Ranking antibody variants against an IFT122 homolog

The target was intraflagellar transport protein 122 homolog from Dreissena polymorpha, possibly a single domain of it: MLLCFAVWKCAVSPTGDRLYITDNWHDKLLTLAREGTLLATYTDPALWRPVGLHVTPAGQVLVCGAWSDTVLQVGWKGKSKLATLATREDGVSDPESVYYSSTTSSIIVGQRWDNNILVYRVE

The starting binder was an antibody Fv, a pair of heavy-chain and light-chain variable domains: VH: QVQLVQSGAEVKKPGSSVKVSCKASGGSFDYDAFHWVRQAPGQGLEWIGRIFPEIGRTNYNQKFKGRATITADKSTSTAYMELSSLRSEDTAVYYCARLYRVGGHRRFYWGQGTLVTVSS VL: QIQLTQSPSSLSASVGDRVTITCSASSSSPIFYWYQQKPGKAPKAWIYYASNLESGVPSRFSGSGSGTDYTLTISSLQPEDFATYYCQQSYAGGDTFGGGTKVEIK

A model of the two together, with the target as the first chain:
Amino acid sequence: MLLCFAVWKCAVSPTGDRLYITDNWHDKLLTLAREGTLLATYTDPALWRPVGLHVTPAGQVLVCGAWSDTVLQVGWKGKSKLATLATREDGVSDPESVYYSSTTSSIIVGQRWDNNILVYRVE
Amino acid sequence: QVQLVQSGAEVKKPGSSVKVSCKASGGSFDYDAFHWVRQAPGQGLEWIGRIFPEIGRTNYNQKFKGRATITADKSTSTAYMELSSLRSEDTAVYYCARLYRVGGHRRFYWGQGTLVTVSS
Amino acid sequence: QIQLTQSPSSLSASVGDRVTITCSASSSSPIFYWYQQKPGKAPKAWIYYASNLESGVPSRFSGSGSGTDYTLTISSLQPEDFATYYCQQSYAGGDTFGGGTKVEIK
């Protein structure tokens, strides 16, 4: 059972055995087992007010830092950053949603203050 | 246009507490962040902590954990910082600083400062 | 928490000189600010997001840097630039200030 109140976003791993939660209260990405056991806590100075969250088909976690103007890629274990996919220098401002399109090899970023979406190729 | 007005100077005895207020106008109080920073005479800037009124979240400099309490009152658009168990080395100017969004960036606006003098 | 090392702690220069102040962070974070403070006054926001001048800041000021290393440059020092300059990094764990650089005009 997934409960999302008091947090900004939650998502399920491709196999359904892991839950990922953005904890806006503590600036964390949480990784839980299906039964709710905390498996990992990820923090990063560049993950400030985490909001948008998307799990790729490969099980890697994309997360927006809304106040840090970042989109990060975190590994499936929820323990390490694999990449910084986009920053302010790439045009990101207050990102609130992120999605990975395998069809175009791109991430799509929605922003709180702008009705336009941003598209970044990740090849 | 954002504005901040802080409460007036205070003289306190060691062991007491002080509560400094920071009244905000303009912008969106709930969405902004409010920081507290102090500066002792002849010294640099020292971050005390911050509050996000939208969700009530606080962060503190570890040095002040247990002594500083930062709160916000949305109904009056006022942020507060209370420092307890005062010592002479807490004599400083205490600033509130508002972090607000304009033009796609988050920028700081500083209050005028509040002198707190702790003397026996 | 991120430590900011600001250098130099003070400097003295002539009107017209090029002045450079550095600020080095122990860890990268996305948001970096500079302040000007004159004696007896509150700090004034000067540069935001490393390189953007606040309103009213003269164009002789510039900021640059990314990652862990940041600079504030005054291209031609003027008498009114006498002040202490602080860097600040704002991040998820909190905020940090540099120790300050006092700029004195001969």

The site lay mostly on target loops, where the tryptophans W25, W48, W67 and W113 mingled with the charged residues R49, D94 and R112. The target's strands added D27 and D69, and a helix supplied R88. Residues are numbered sequentially along each chain, without an antibody numbering scheme.

At the start, the binder's CDR-H2 loop met target W25, D27 and R49, while CDR-H1 and CDR-H3 covered target W67, D94 and W113. The light chain rested against target D27, W48 and R88. Every structure and outcome here reflects a computed view of the interface, and none was measured in a lab. Each step made its swaps on the working design, meaning the best variant so far, and was compared with it.

1. Under light-chain Y49L, predicted binding was worse. The tyrosine, in CDR-L2, had leaned against target R88, and the leucine variant could not be placed on the target with confidence. A flat ring can lie along an arginine side chain in a way that branched leucine cannot, which may be what was lost. Tyrosine stayed.

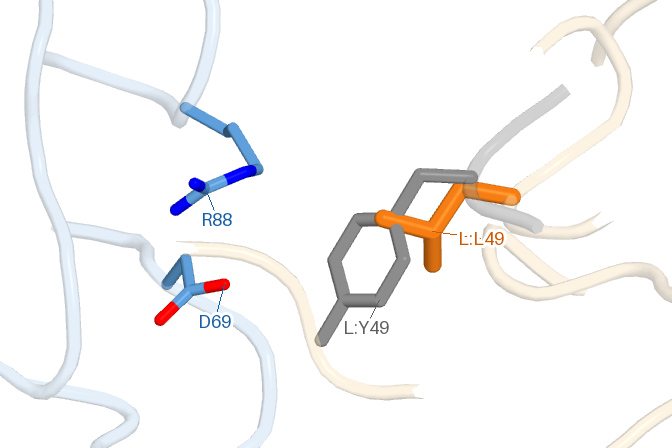
Light-chain Y49L beside target D69 and R88, with the old side chain in gray, the new one in orange and target residues in blue. These views use one predicted model apiece and draw its polar contacts as dashes; a bond that most other predictions lack is treated as absent in the text.

2. The binder bearing heavy-chain Y31G and G104Y was predicted to stick less well than the working design. In CDR-H1, Y31 had hydrogen-bonded to target D94 and packed against target R112 and W113. In CDR-H3, the backbone of G104 had hydrogen-bonded to target S93. The variant gave no reliable binding arrangement. Removing one ring could have cost useful contacts, and adding another could have crowded a loop, but the blame could not be divided. Both swaps were dropped.

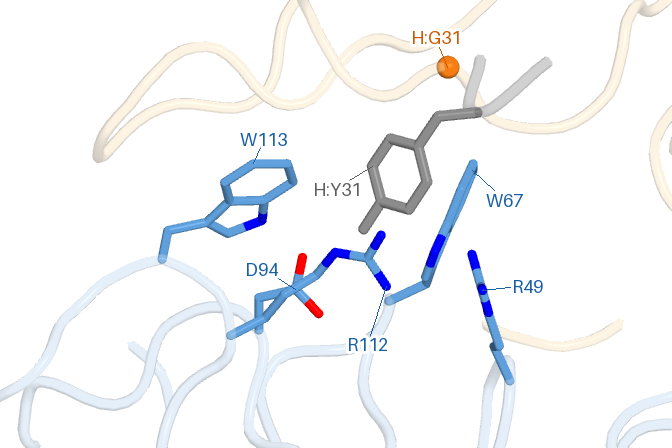
Heavy-chain Y31G, with the variant overlaid on the earlier design's pose, near target R49, W67, D94, R112 and W113.

3. The binder was altered by heavy-chain R57K, and its modelled grip tightened. At this CDR-H2 position, lysine preserved arginine's salt bridge to target D27, its packing against target W25 and its hydrogen bond to the W25 backbone. It gave up a hydrogen bond to the backbone of target N24. The slimmer cation may have fitted more comfortably, though the contacts alone did not explain the gain. K57 entered the working design.

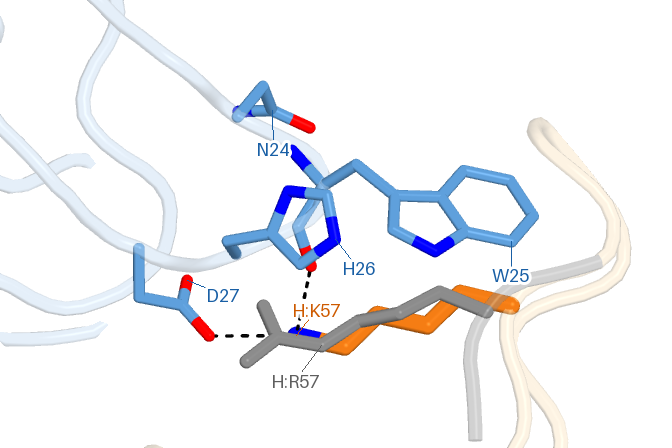
Heavy-chain R57K beside target N24, W25, H26 and D27.

4. Light-chain S28T and Y49H together seemed neutral for predicted binding. In CDR-L1, threonine only grazed target P45, as serine had. In CDR-L2, histidine traded tyrosine's packing against target R88 for glancing contact with target D69 and R88. A smaller ring may have been adequate where leucine had not been, although the paired swaps could also have offset each other. Neither was kept.

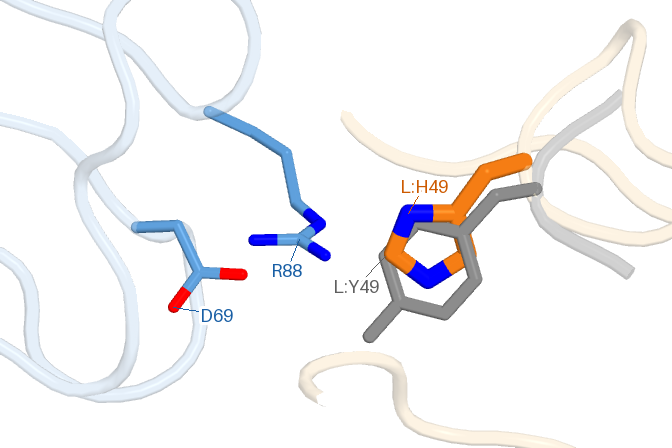
Light-chain Y49H next to target D69 and R88.

5. Heavy-chain R101D came out as unfavorable for computed binding. This CDR-H3 arginine had hydrogen-bonded to target S93 and lain against target W113. Aspartate made a hydrogen bond to W113 instead, but brought its negative charge close to target D94. Repulsion and lost packing probably outweighed the gains elsewhere, namely a salt bridge from heavy-chain R106 to target D69 and contact between light-chain P30 and target S68. The working design retained R101.

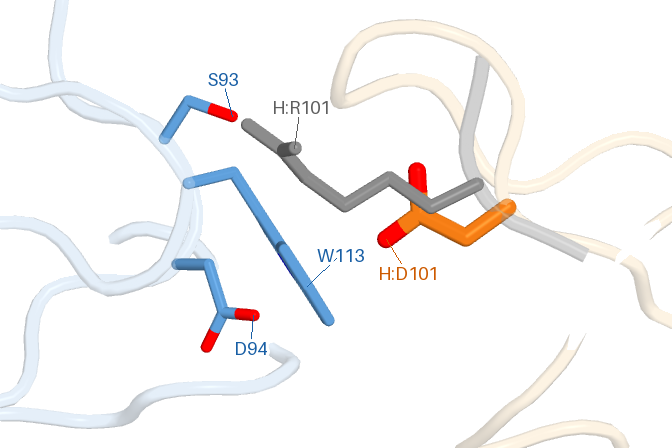
Heavy-chain R101D among target S93, D94 and W113.

6. The effect of heavy-chain R106G on predicted binding was detrimental. The arginine, also in CDR-H3, had packed against target W67 while forming a salt bridge with target D94. Glycine had no lasting contact with the target, and heavy-chain K57 lost its hydrogen bond to the target W25 backbone. A long, positively charged side chain appeared to suit this spot because it could serve an aromatic neighbor and an acidic one at once. The swap was discarded.

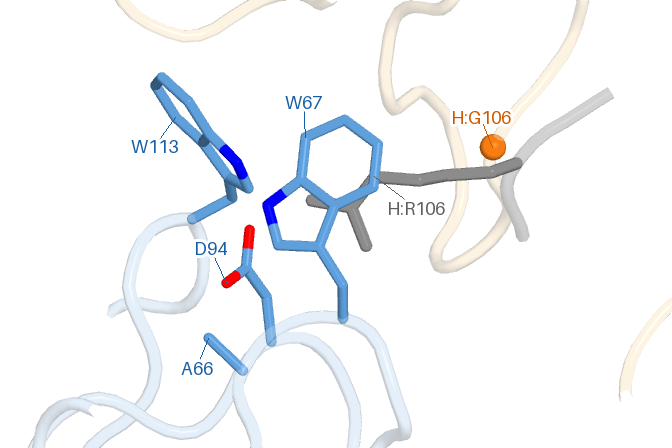
Heavy-chain R106G with target A66, W67, D94 and W113.

7. Under heavy-chain F52E, predicted binding was far better. The CDR-H2 phenylalanine had simply packed against target W48 and W67. Glutamate still lay against W67, and it added a hydrogen bond to W48 and a salt bridge with target R49. Nearby, heavy-chain I55 gained contact with R49, and the hydrogen bond from heavy-chain K57 moved from the target backbone at W25 to N24. A tryptophan-rich patch can look purely greasy, but each indole carries an NH donor, and this patch also held an arginine. Glutamate likely satisfied polar groups that phenylalanine could not. E52 was carried forward.

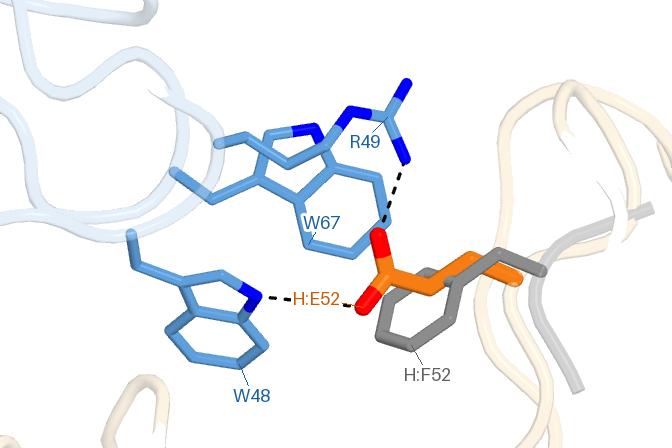
Heavy-chain F52E beside target W48, R49 and W67.

8. The binder bearing heavy-chain A33F was predicted to stick far less well than the working design. Alanine, in CDR-H1, had sat against target W67, and phenylalanine reached target W48 as well. Other contacts appeared, including light-chain S90 against W48. However, heavy-chain E52 lost its hydrogen bond to W48 and its packing with W67, and heavy-chain I55 came away from target R49. The ring apparently crowded the glutamate, so the added contact came at the expense of a more valuable arrangement. Alanine remained.

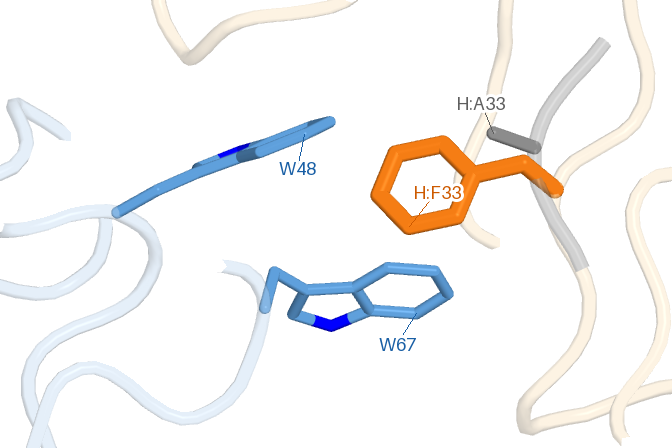
Heavy-chain A33F next to target W48 and W67.

9. The binder was altered by heavy-chain G104H, and its computed grip stayed about as it was. Glycine's backbone had hydrogen-bonded to target S93. Histidine packed against S93 and directed its backbone hydrogen bond to target R88, which heavy-chain H105 now also engaged. This CDR-H3 position evidently had room for a side chain, but the extra contacts brought no clear benefit, and the working design kept glycine.

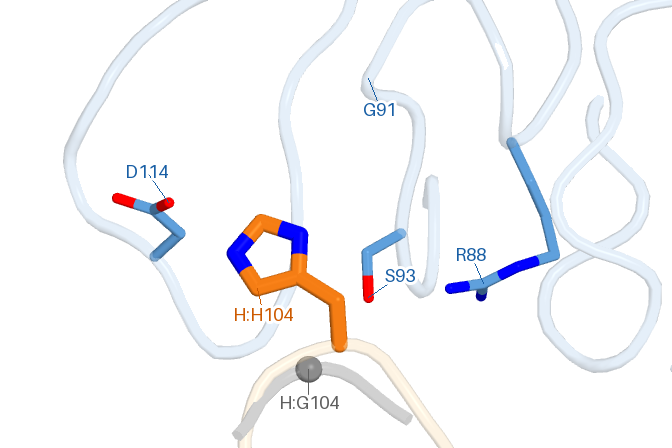
Heavy-chain G104H near target R88, G91, S93 and D114.

10. Heavy-chain K57R, a return to the starting residue, seemed to hurt predicted binding. Both side chains packed against target W25 and paired with target D27. Arginine hydrogen-bonded to the target backbone at W25 instead of N24 and came near the like charge of target R49, while heavy-chain E52 lost its hydrogen bond to target W48. The broader charged tip may have disturbed that neighborhood. The ranking agreed with step 3, and lysine stayed.

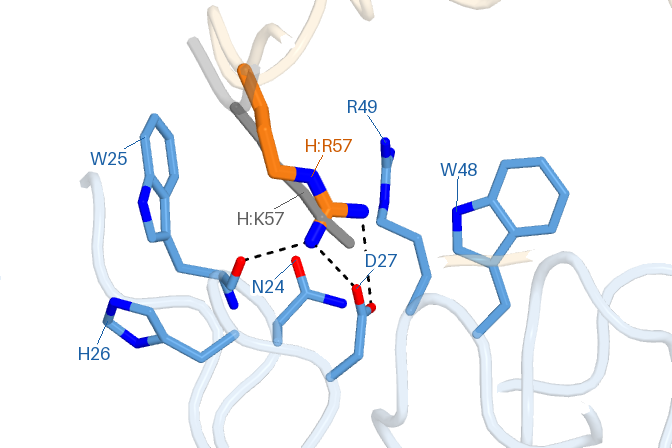
Heavy-chain K57R among target N24, W25, H26, D27, W48 and R49.

11. Heavy-chain E52Y registered as strongly unfavorable for modelled binding. Like glutamate, tyrosine hydrogen-bonded to target W48 and touched target W67, but it could only pack against target R49, with no salt bridge. Heavy-chain I55 also lost contact with R49, and new interactions between heavy-chain H105 and target R88 did not compensate. Since so much else at position 52 was preserved, the negative charge looked like the important difference. E52 was retained.

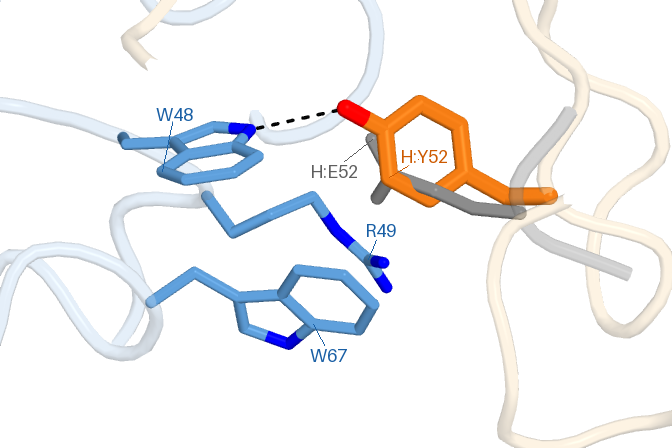
Heavy-chain E52Y with target W48, R49 and W67.

12. The effect of heavy-chain K57Y on predicted binding was severely detrimental. Lysine had linked the target's N24 backbone, W25 ring and D27 carboxylate, whereas the tyrosine variant's position on the target was too uncertain to interpret. Lysine and arginine had both offered D27 a positive partner, so the missing charge was a plausible cause, as was the bulk of a rigid ring. The swap was left behind.

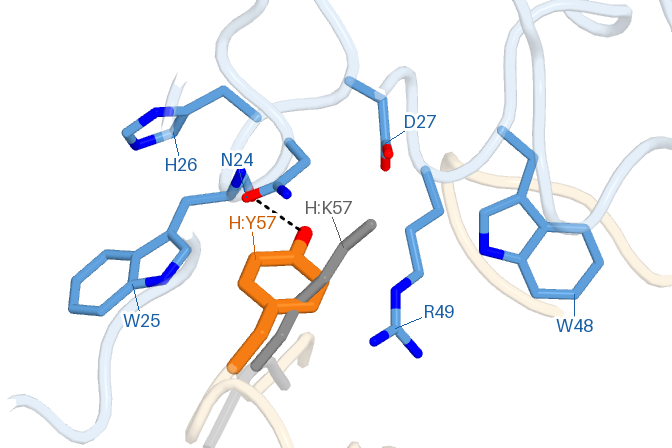
Heavy-chain K57Y near target N24, W25, H26, D27, W48 and R49.

13. Under heavy-chain E52D, computed binding was far worse. Aspartate preserved the salt bridge to target R49 but lost the hydrogen bond to target W48 and the packing against target W67. Light-chain S90 also replaced light-chain I31 against W48. This complemented step 11, since charge alone was not enough either. Glutamate's extra methylene probably gave it the reach to engage the tryptophans and the arginine together, and it remained in the working design.

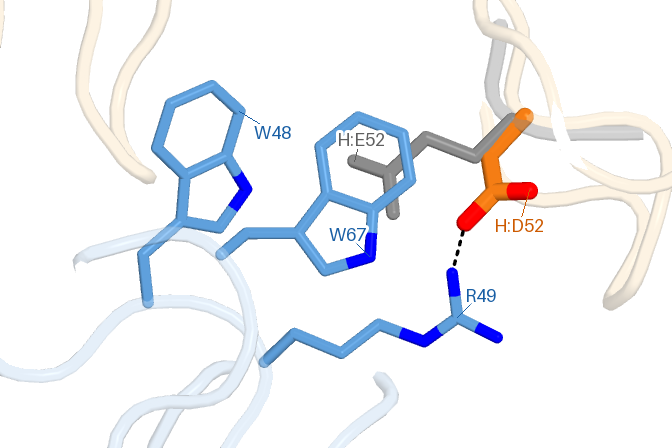
Heavy-chain E52D beside target W48, R49 and W67.

14. The binder bearing heavy-chain R50V and E52Q was predicted to stick far more weakly than the working design. In CDR-H2, R50 had rested against target W48, while valine found no consistent partner. Glutamine hydrogen-bonded to target R49 but lacked glutamate's salt bridge and tryptophan contacts. The binder shifted, bringing heavy-chain Y31 onto target W67 and D94 while heavy-chain I55, K57 and G104 lost interactions. A penalty for neutralizing E52 would fit step 11, but the valine may have contributed too. Neither swap was adopted.

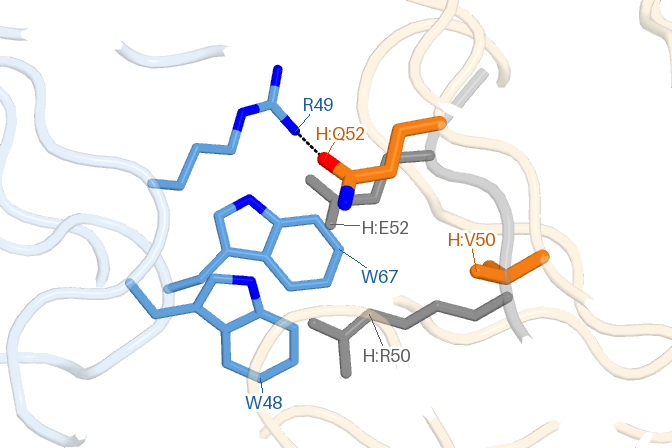
Heavy-chain E52Q and R50V with target W48, R49 and W67.

15. The binder was altered by heavy-chain G56V and light-chain Y49W, and its predicted grip tightened. In CDR-H2, glycine had only brushed target W25, whereas valine's backbone hydrogen-bonded to it. In CDR-L2, tryptophan kept tyrosine's contact with target R88 and extended to target D69. Heavy-chain E52 gained packing against target W48 and heavy-chain H105 hydrogen-bonded to R88, although heavy-chain K57 now sat near the like charge of target R49. Valine may have steadied its loop, and the larger ring may have covered more surface, but neither swap was tested alone. Both were kept.

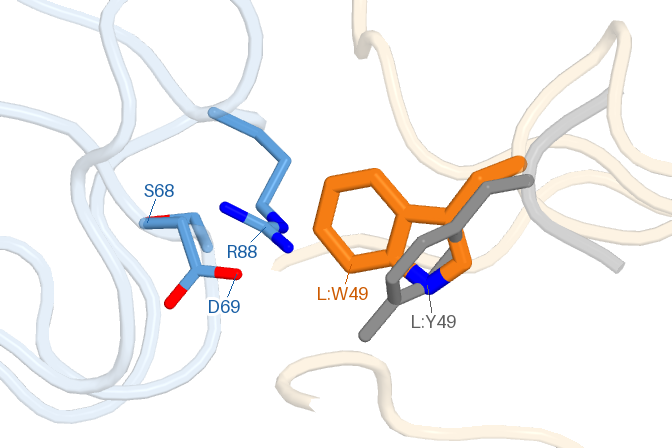
Light-chain Y49W beside target S68, D69 and R88.

The best design overall carried heavy-chain F52E, G56V and R57K with light-chain Y49W. Its predicted binding was far better than that of the start, and its interface was modelled with confidence.

Its sequence was: VH: QVQLVQSGAEVKKPGSSVKVSCKASGGSFDYDAFHWVRQAPGQGLEWIGRIEPEIVKTNYNQKFKGRATITADKSTSTAYMELSSLRSEDTAVYYCARLYRVGGHRRFYWGQGTLVTVSS VL: QIQLTQSPSSLSASVGDRVTITCSASSSSPIFYWYQQKPGKAPKAWIYWASNLESGVPSRFSGSGSGTDYTLTISSLQPEDFATYYCQQSYAGGDTFGGGTKVEIK

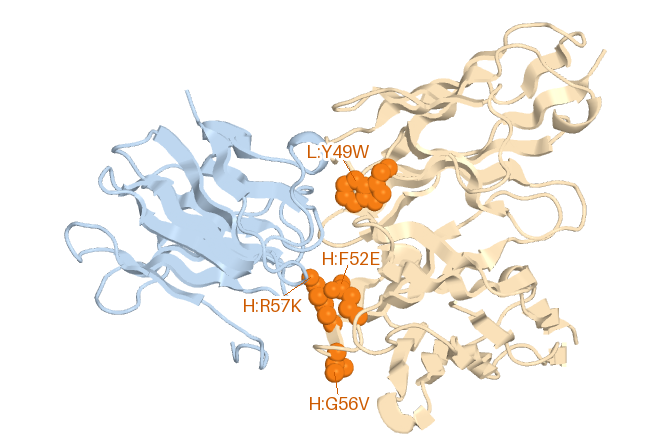
The whole final complex, with the target in pale blue, the binder in pale orange and side chains that differ from the start as orange spheres.

Against this target, the predictions favored long charged side chains that could lie against a tryptophan while reaching an opposite charge. The clearest case was glutamate at heavy-chain 52, joining target W48, R49 and W67. Heavy-chain 57 did best with lysine, ahead of arginine, against target W25 and D27, and heavy-chain R106 repeated the pattern at target W67 and D94. Around these, the predictions favored arginine at heavy-chain 101, a small residue at heavy-chain 33 and an aromatic ring at light-chain 49 facing target R88. Tryptophan there was supported only in combination with heavy-chain V56.

The swaps to avoid, by the same predictions, were a shorter or uncharged residue at heavy-chain 52, a bulky ring at heavy-chain 33 or 57, an acid at heavy-chain 101 beside target D94, and removal of the heavy-chain R106 side chain. Matching both charge and reach appeared to matter more than simply touching more of the target.